Side-chain substitutions in a minibinder for Ktr system potassium uptake protein A

The target is the bacterial Ktr system potassium uptake protein A.

Target sequence: MKSKKSKKSILIIGLGKFGRYLALKMQELGNQVMVVDKEEAESQKLATKIDDIFIGDCTNEEVLKSLGITDFDICFVTIGENFEASITITMLLKKLGARYTVVKTGSDLQSDLLKKIGADEIIYPEKELAEKLSLKYHTGYSMKSYLELNQDYSIIEMDVPKHWIGNSLTELNLRRKLGLNIIAIKNSGSVNVVPEPEEHFRENDVIVVVGRQSTIIEYIQE

Starting binder sequence: SQAEFLLNLSRTNLEFGKRLLREGGTLEEFDAYFAAMREIVKDNPDARYLLEAIYEVYRERVIAAQ

The predicted pose of the binder on its target:
């Protein structure tokens, strides 16, 4: 029997669009969520949906102390346009003993500063999405999903390249020639894990490939 | 207030670092500016911590720009 009751205590500081979505989704997943914003109007938009809303300026250390920072499993700092506030709040959260602090950034410089100040995790939604969309449209919609193993290697789920259709793994010799390993072939809802070398690629196959990122990207263009 | 001081300190020093990089200032100018700022905040541990973080990140970038 499955249980979805993995409750965490979550603090979210800043109710821009990202912070609002994060708060609602975290609560939907069953977490205890407290939201803090210094703007009353932003807080009112969530008043009927989030149980714990506080109006306050978290650059003030006494406000943060009043929230009981050490009681939260995760503190998010999602202030978009006031970076000075973000680094001040991040520093104060570290000083007050926050267990884990996740901070939204708007640039690589900001990310470096936030890490230096003590942020445990940095999120850069605009950069992350732009990178994902760039690969998608560069490859002509062939790439479906992407998991980085390290800076050089990835696992990529993609449509089979057209010039592979009709050939087997053995005929293409992808492992020896390109260092590419096909770990699954998906078609019409079925999944062939660790396909046999004689397995032929078919139209509409979706492959899961492991290899060097530069090699995979080169070959999904055609 | 401390909050206002920390916010103003951050704003001022971030803008200085950005301007120096944009205008091609020297490492000597950079270090001299931050030495002066360090003296101003010497009795404020939070301000010192914040200042040193800004200094270290920007100094690496000033060196790279030389």
């Amino acid at each position: 029997m499955k249980s979805k009751k993995s409750k965490k205590s979550i603090l979210i500081i800043g109710l821009g669009k990202f912070g609002r979505y994060l708060a609602l989704k975290m609560q939907e997943l069953g977490n205890q969520v407290m939201v803090v914003d210094k703007e009353e109007a932003e807080s009112q938009k969530l008043a009927t949906k989030i149980d714990d809303i506080f109006i306050g300026d978290c650059t003030n250390e006494e406000v943060l102390k009043s929230l009981g920072i050490t009681d939260f499993d995760i503190c998010f700092v999602t202030i978009g346009e006031n970076f000075e506030a973000s680094i001040t709040i991040t520093m104060l959260l570290k000083k007050l003993g926050a267990r884990y602090t996740v901070v939204k950034t708007g640039s690589d410089l900001q990310s470096d500063l936030l890490k230096k100040i003590g942020a445990d995790e940095i999120i850069y939604p605009e950069k992350e999405l732009a990178e994902k969309l760039s690969l998608k449209y560069h490859t002509g919609y062939s790439m479906k999903s992407y998991l980085e193993l390290n800076q050089d290697y990835s696992i990529i789920e993609m449509d089979v390249p057209k010039h592979w259709i009709g050939n087997s793994l053995t005929e293409l010799n992808l492992r020896r020639k390109l260092g590419l390993n096909i770990i699954a072939i998906k078609n019409s809802g079925s999944v062939n894990v660790v396909p046999e070398p004689e397995e032929h690629f078919r139209e509409n196959d979706v492959i899961v490939v492991v290899g060097r990122q530069s090699t995979i990207i080169e070959y999904i263009q055609e | 207030s401390q909050a206002e001081f920390l916010l103003n300190l951050s704003r001022t020093n971030l803008e200085f670092g950005k301007r120096l990089l944009r205008e091609g200032g020297t490492l000597e100018e950079f270090d001299a500016y931050f030495a002066a700022m360090r003296e101003i905040v010497k009795d404020n541990p939070d301000a010192r911590y914040l200042l040193e973080a800004i200094y270290e990140v920007y100094r690496e970038r000033v060196i790279a720009a030389q």

Every structure and effect on binding described here is a computed prediction, not a measurement.

The first variant makes the substitution R11->V in the binder's first helix, and predicted affinity falls sharply. In the starting sequence, which remains the working design, R11 rests against the target's E84. With valine there, the binder has no reliable placement on the target. Valine is short, uncharged and less suited to a helix, so lost reach, lost attraction to the glutamate or a less stable helix could each contribute.

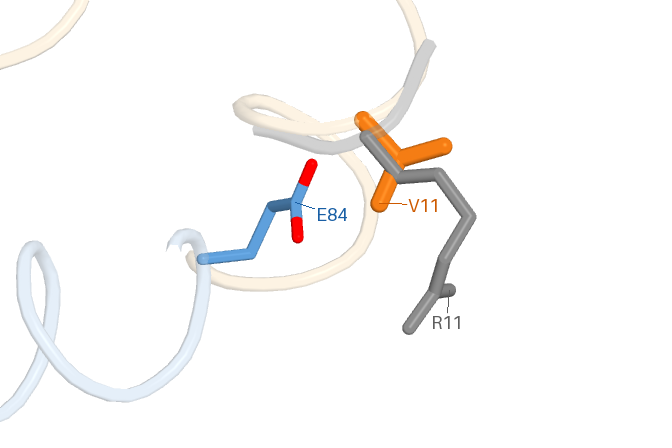
R11->V beside the target's E84, with the old side chain in gray, the new one in orange and the target's residues in blue. These views use one predicted model apiece and draw its polar contacts as dashes; the text follows the consensus of the predictions, so the two can differ.

With I54->G, in the binder's third helix, the modelled interaction gets weaker. I54 makes a hydrophobic contact with the target's L113, and glycine has no side chain to replace it. Glycine also tends to loosen helices. The variant's position on the target is uncertain, but either effect would be a plausible reason for the loss.

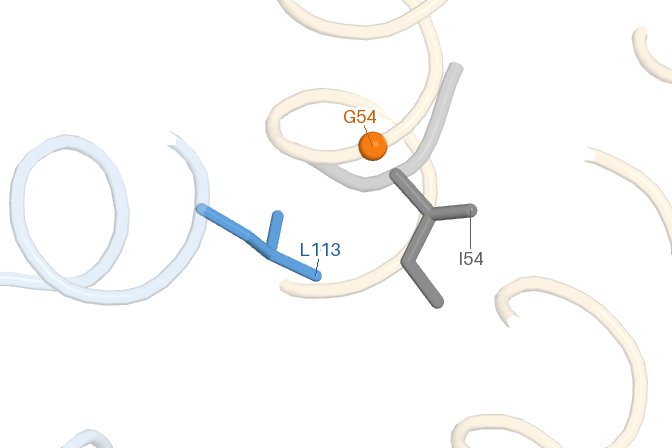
I54->G next to the target's L113.

S10->Y is expected to reduce affinity greatly. The small serine on the first helix lies against the target's E84, whereas the tyrosine variant finds no well-defined way to dock. A likely reading is that the two proteins sit too close together here to admit an aromatic ring.

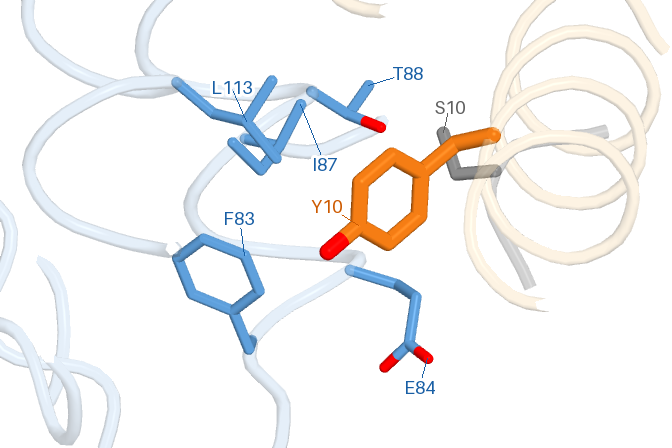
S10->Y with the target's F83, E84, I87, T88 and L113.

Under the pair S10->Y/E56->W, the modelled interface deteriorates badly. Besides changing the serine next to the target's E84, this variant removes the charge that lets the binder's E56 form a salt bridge with the target's K116. No dependable complex emerges. Since the tyrosine alone causes a large loss, the result says little about the tryptophan, except that it does not rescue the design.

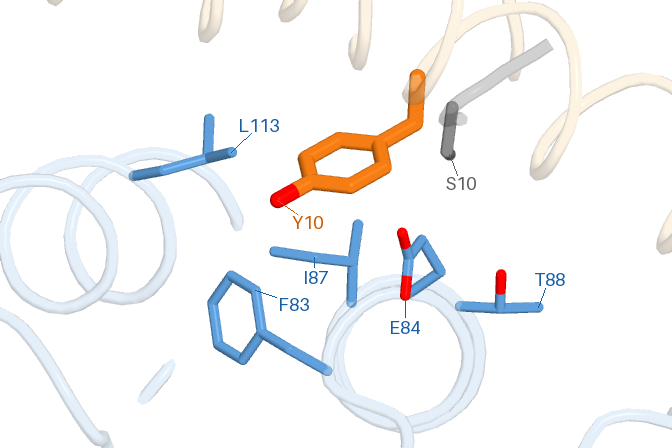
The S10->Y substitution of this pair, with the target's F83, E84, I87, T88 and L113.

The variant L14->F/D46->W makes the modelled interaction much weaker. In the working design, L14 touches the target's F83, while D46 lies against the target's M91 and K95, forming a salt bridge with the lysine. D46 also sits near a like charge, the target's E61. Tryptophan would relieve that repulsion but give up the bridge, and both substitutions add bulk. The new contacts cannot be read with confidence, and neither change can be blamed alone.

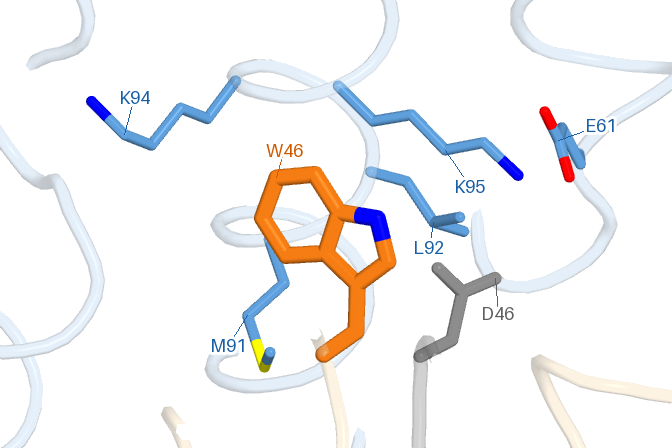
D46->W among the target's E61, M91, L92, K94 and K95.

Predicted affinity falls with R61->I. This arginine, near the end of the third helix, does two jobs: it leans on the target's L109 and pairs its charge with the target's D112. Isoleucine could in principle supply the hydrophobic contact, but not the salt bridge. That may explain the loss, although the variant's docking is too uncertain to confirm it.

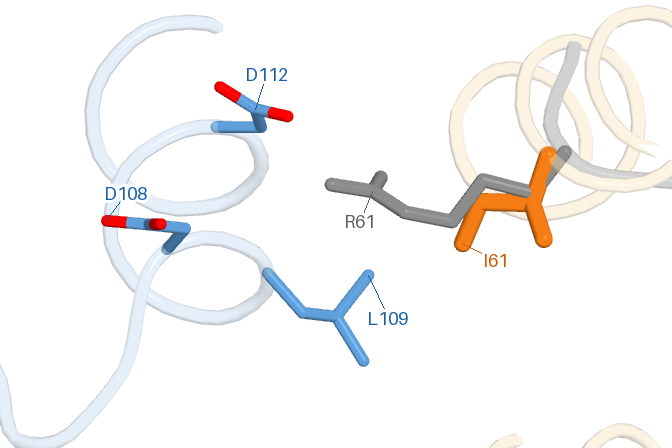
R61->I laid onto the working design's pose, near the target's D108, L109 and D112.

L21->F, farther along the first helix, is expected to reduce affinity. Neither leucine nor phenylalanine keeps a consistent contact with the target, so the contacts do not explain the result. The ring may disturb how the binder's own helices fit together.

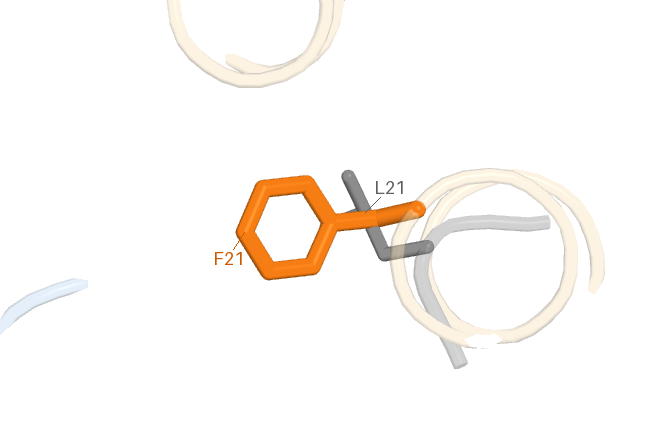
L21->F in the binder, with no target residue close enough to be drawn.

For S10->K/D46->Y, predicted affinity falls steeply. Two compact side chains become larger ones, at the binder positions facing the target's E84 and its M91 and K95, and the complex is no longer clearly defined. Lysine might look like a good partner for E84, but any attraction is not enough to carry this pair. Crowding at position 10 would fit both the lysine and the earlier tyrosine, though losing the salt bridge to K95 could matter as much.

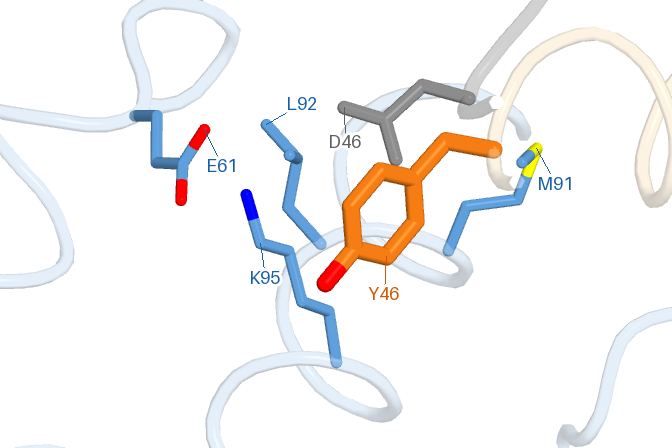
D46->Y facing the target's E61, M91, L92 and K95.

With L50->I, in the third helix, the modelled interaction gets much stronger. Leucine touches the target's I87, and isoleucine keeps that contact while also reaching the target's M91. The two side chains have the same size and differ in where they branch, so the gain probably comes from a better match to the shape of this hydrophobic patch.

Elsewhere, the binder's L6 loses contact with the target's T88, and its L7 with the target's T59, which suggests a small shift in how the binder sits. This variant becomes the working design.

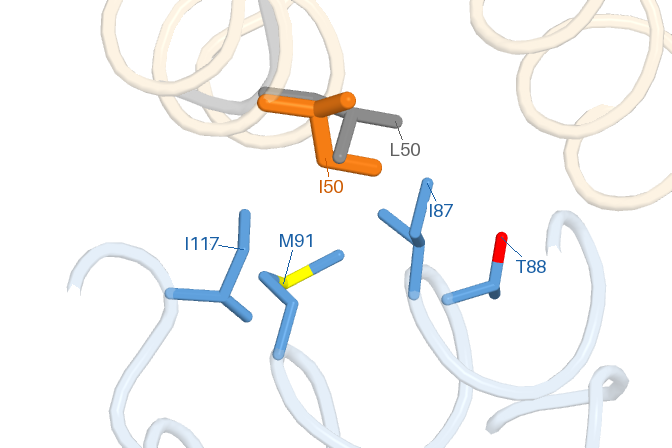
L50->I with the target's I87, T88, M91 and I117.

On that background, L7->Q is expected to enhance affinity. The leucine lies against the target's E84 and A85. Glutamine preserves both contacts and also reaches the target's T59, making a hydrogen bond to it. An amide seems to suit this partly polar surface better than a plain hydrocarbon does. Q7 is carried forward alongside I50.

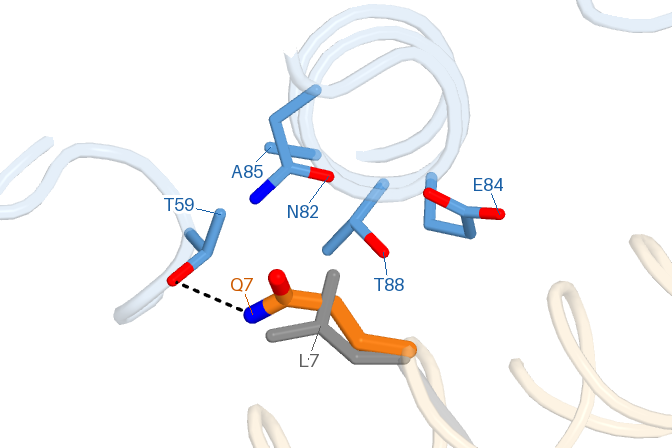
L7->Q with the target's T59, N82, E84, A85 and T88.

The pair F30->L/R48->Q changes the second and third helices, and the modelled interface improves. Neither position has a lasting contact with the target, before or after. New contacts appear elsewhere: the binder's V57 meets the target's L109, and its E60 forms a salt bridge with the target's K116. The effect is presumably indirect, perhaps an adjustment in how the third helix is presented, and it cannot be assigned to either substitution alone. Both join the working design.

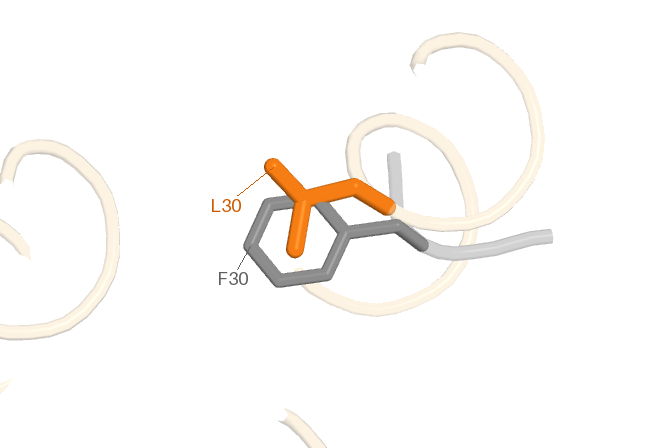
F30->L in the binder, with no target residue near enough to show.

E60->F makes predicted affinity fall a long way. The glutamate's salt bridge with the target's K116 disappears, and the phenylalanine only grazes that lysine. The ring apparently finds little to pack against in exchange for the charge it removes, which points to an acidic side chain as the better fit here.

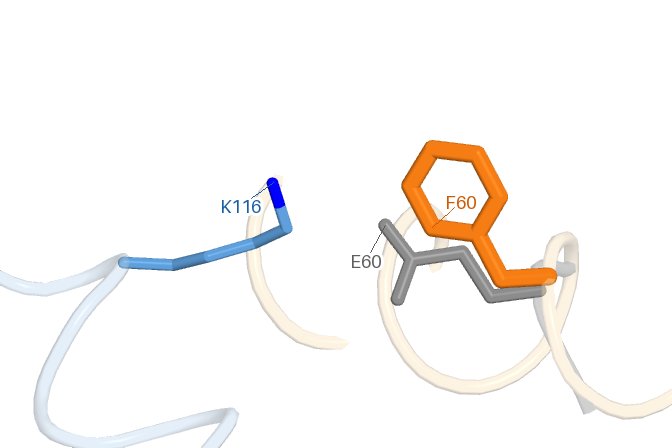
E60->F beside the target's K116.

With R11->H/I54->R, the modelled interface deteriorates severely. The original residues contact the target's E84 and L113 respectively, while the variant cannot be placed with any certainty. Histidine is shorter than arginine and mostly neutral, and arginine at 54 would bring a charge up to a leucine. Either could be costly, in line with the earlier losses at both positions, but this variant does not separate them.

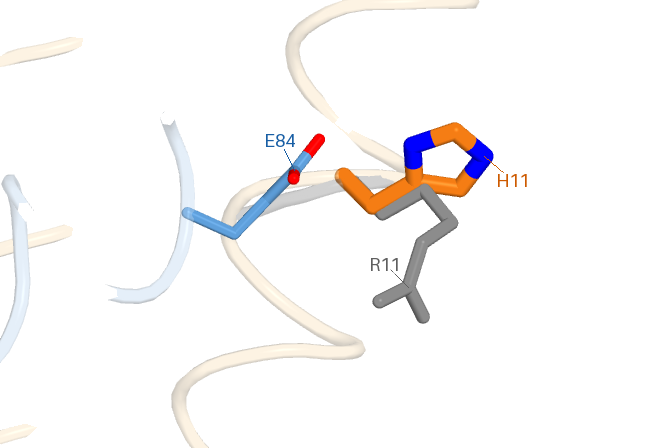
R11->H laid onto the working design's pose, next to the target's E84.

A3->P leaves predicted affinity essentially unchanged. Proline touches the target's T59 just as alanine does. Although proline usually disrupts a helix, it is often tolerated in the first turn, where the backbone amide has no helical hydrogen bond to make, and that may be the case here. The working design keeps alanine.

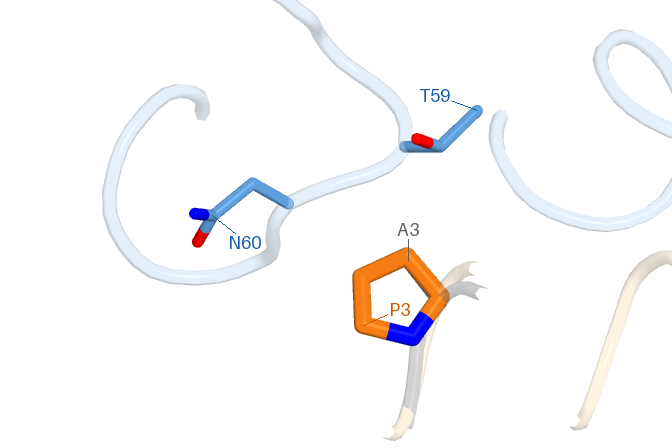
A3->P near the target's T59 and N60.

After I50->R, the modelled interaction gets far weaker. In the working design, I50 nestles against the target's I87, M91 and I117. With arginine, no trustworthy arrangement of the two proteins is found. Burying a long, charged side chain among those hydrophobic residues is probably too costly, especially at a site that distinguishes even leucine from isoleucine. The substitution is not kept.

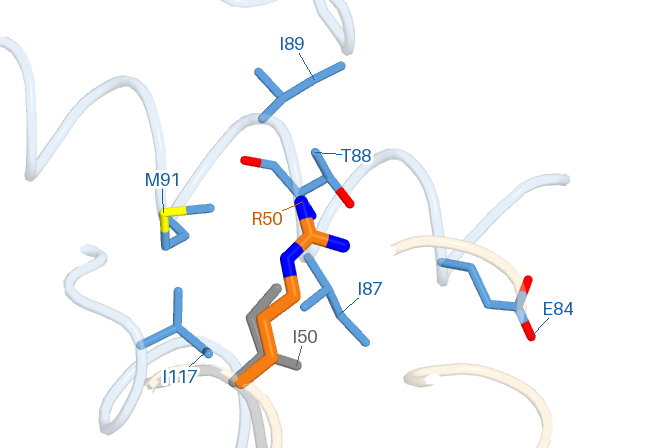
I50->R laid onto the working design's pose, with the target's E84, I87, T88, I89, M91 and I117.

The best design of the series carries L7->Q/F30->L/R48->Q/L50->I. Its interface is confidently modelled, and its predicted affinity is far above that of the start.

Final binder sequence: SQAEFLQNLSRTNLEFGKRLLREGGTLEELDAYFAAMREIVKDNPDAQYILEAIYEVYRERVIAAQ

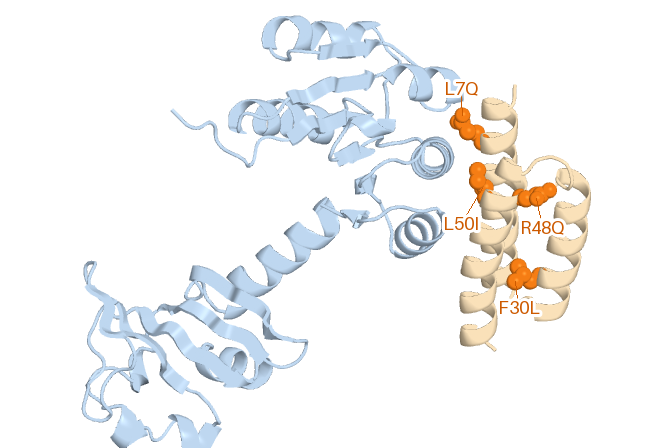
The whole final complex, with the target in pale blue, the binder in pale orange and the side chains that differ from the start as orange spheres.

Against this target, the predictions favor a hydrophobic face on the binder's third helix. Isoleucine is the best residue tried at position 50, where it meets the target's I87, M91 and I117, and I54 covers the target's L113. The binder's Y49, A53, V57 and Y58 complete that face, with Y49 hydrogen bonding to the backbone of the target's I117, though no variant tests these four.

Around this face, the predictions favor complementary charges: the binder's E60 for the target's K116, R61 for the target's D112, and D46 for the target's K95, although D46 is only ever changed in pairs. On the first helix, they favor a small serine at 10 and an arginine at 11 beside the target's E84, with L14 retained against the target's F83. Glutamine is preferred to leucine at 7, but its hydrogen bond to the target's T59 is absent from the final model, so the reason remains tentative. Away from the interface, the binder's L30 and Q48 are favored together, as is leucine over phenylalanine at 21.

The changes to avoid, by these predictions, are bulk at binder position 10, a shorter neutral residue at 11, a gap or a charge in the hydrophobic face, and hydrophobic replacements for the salt-bridging residues at 60 and 61.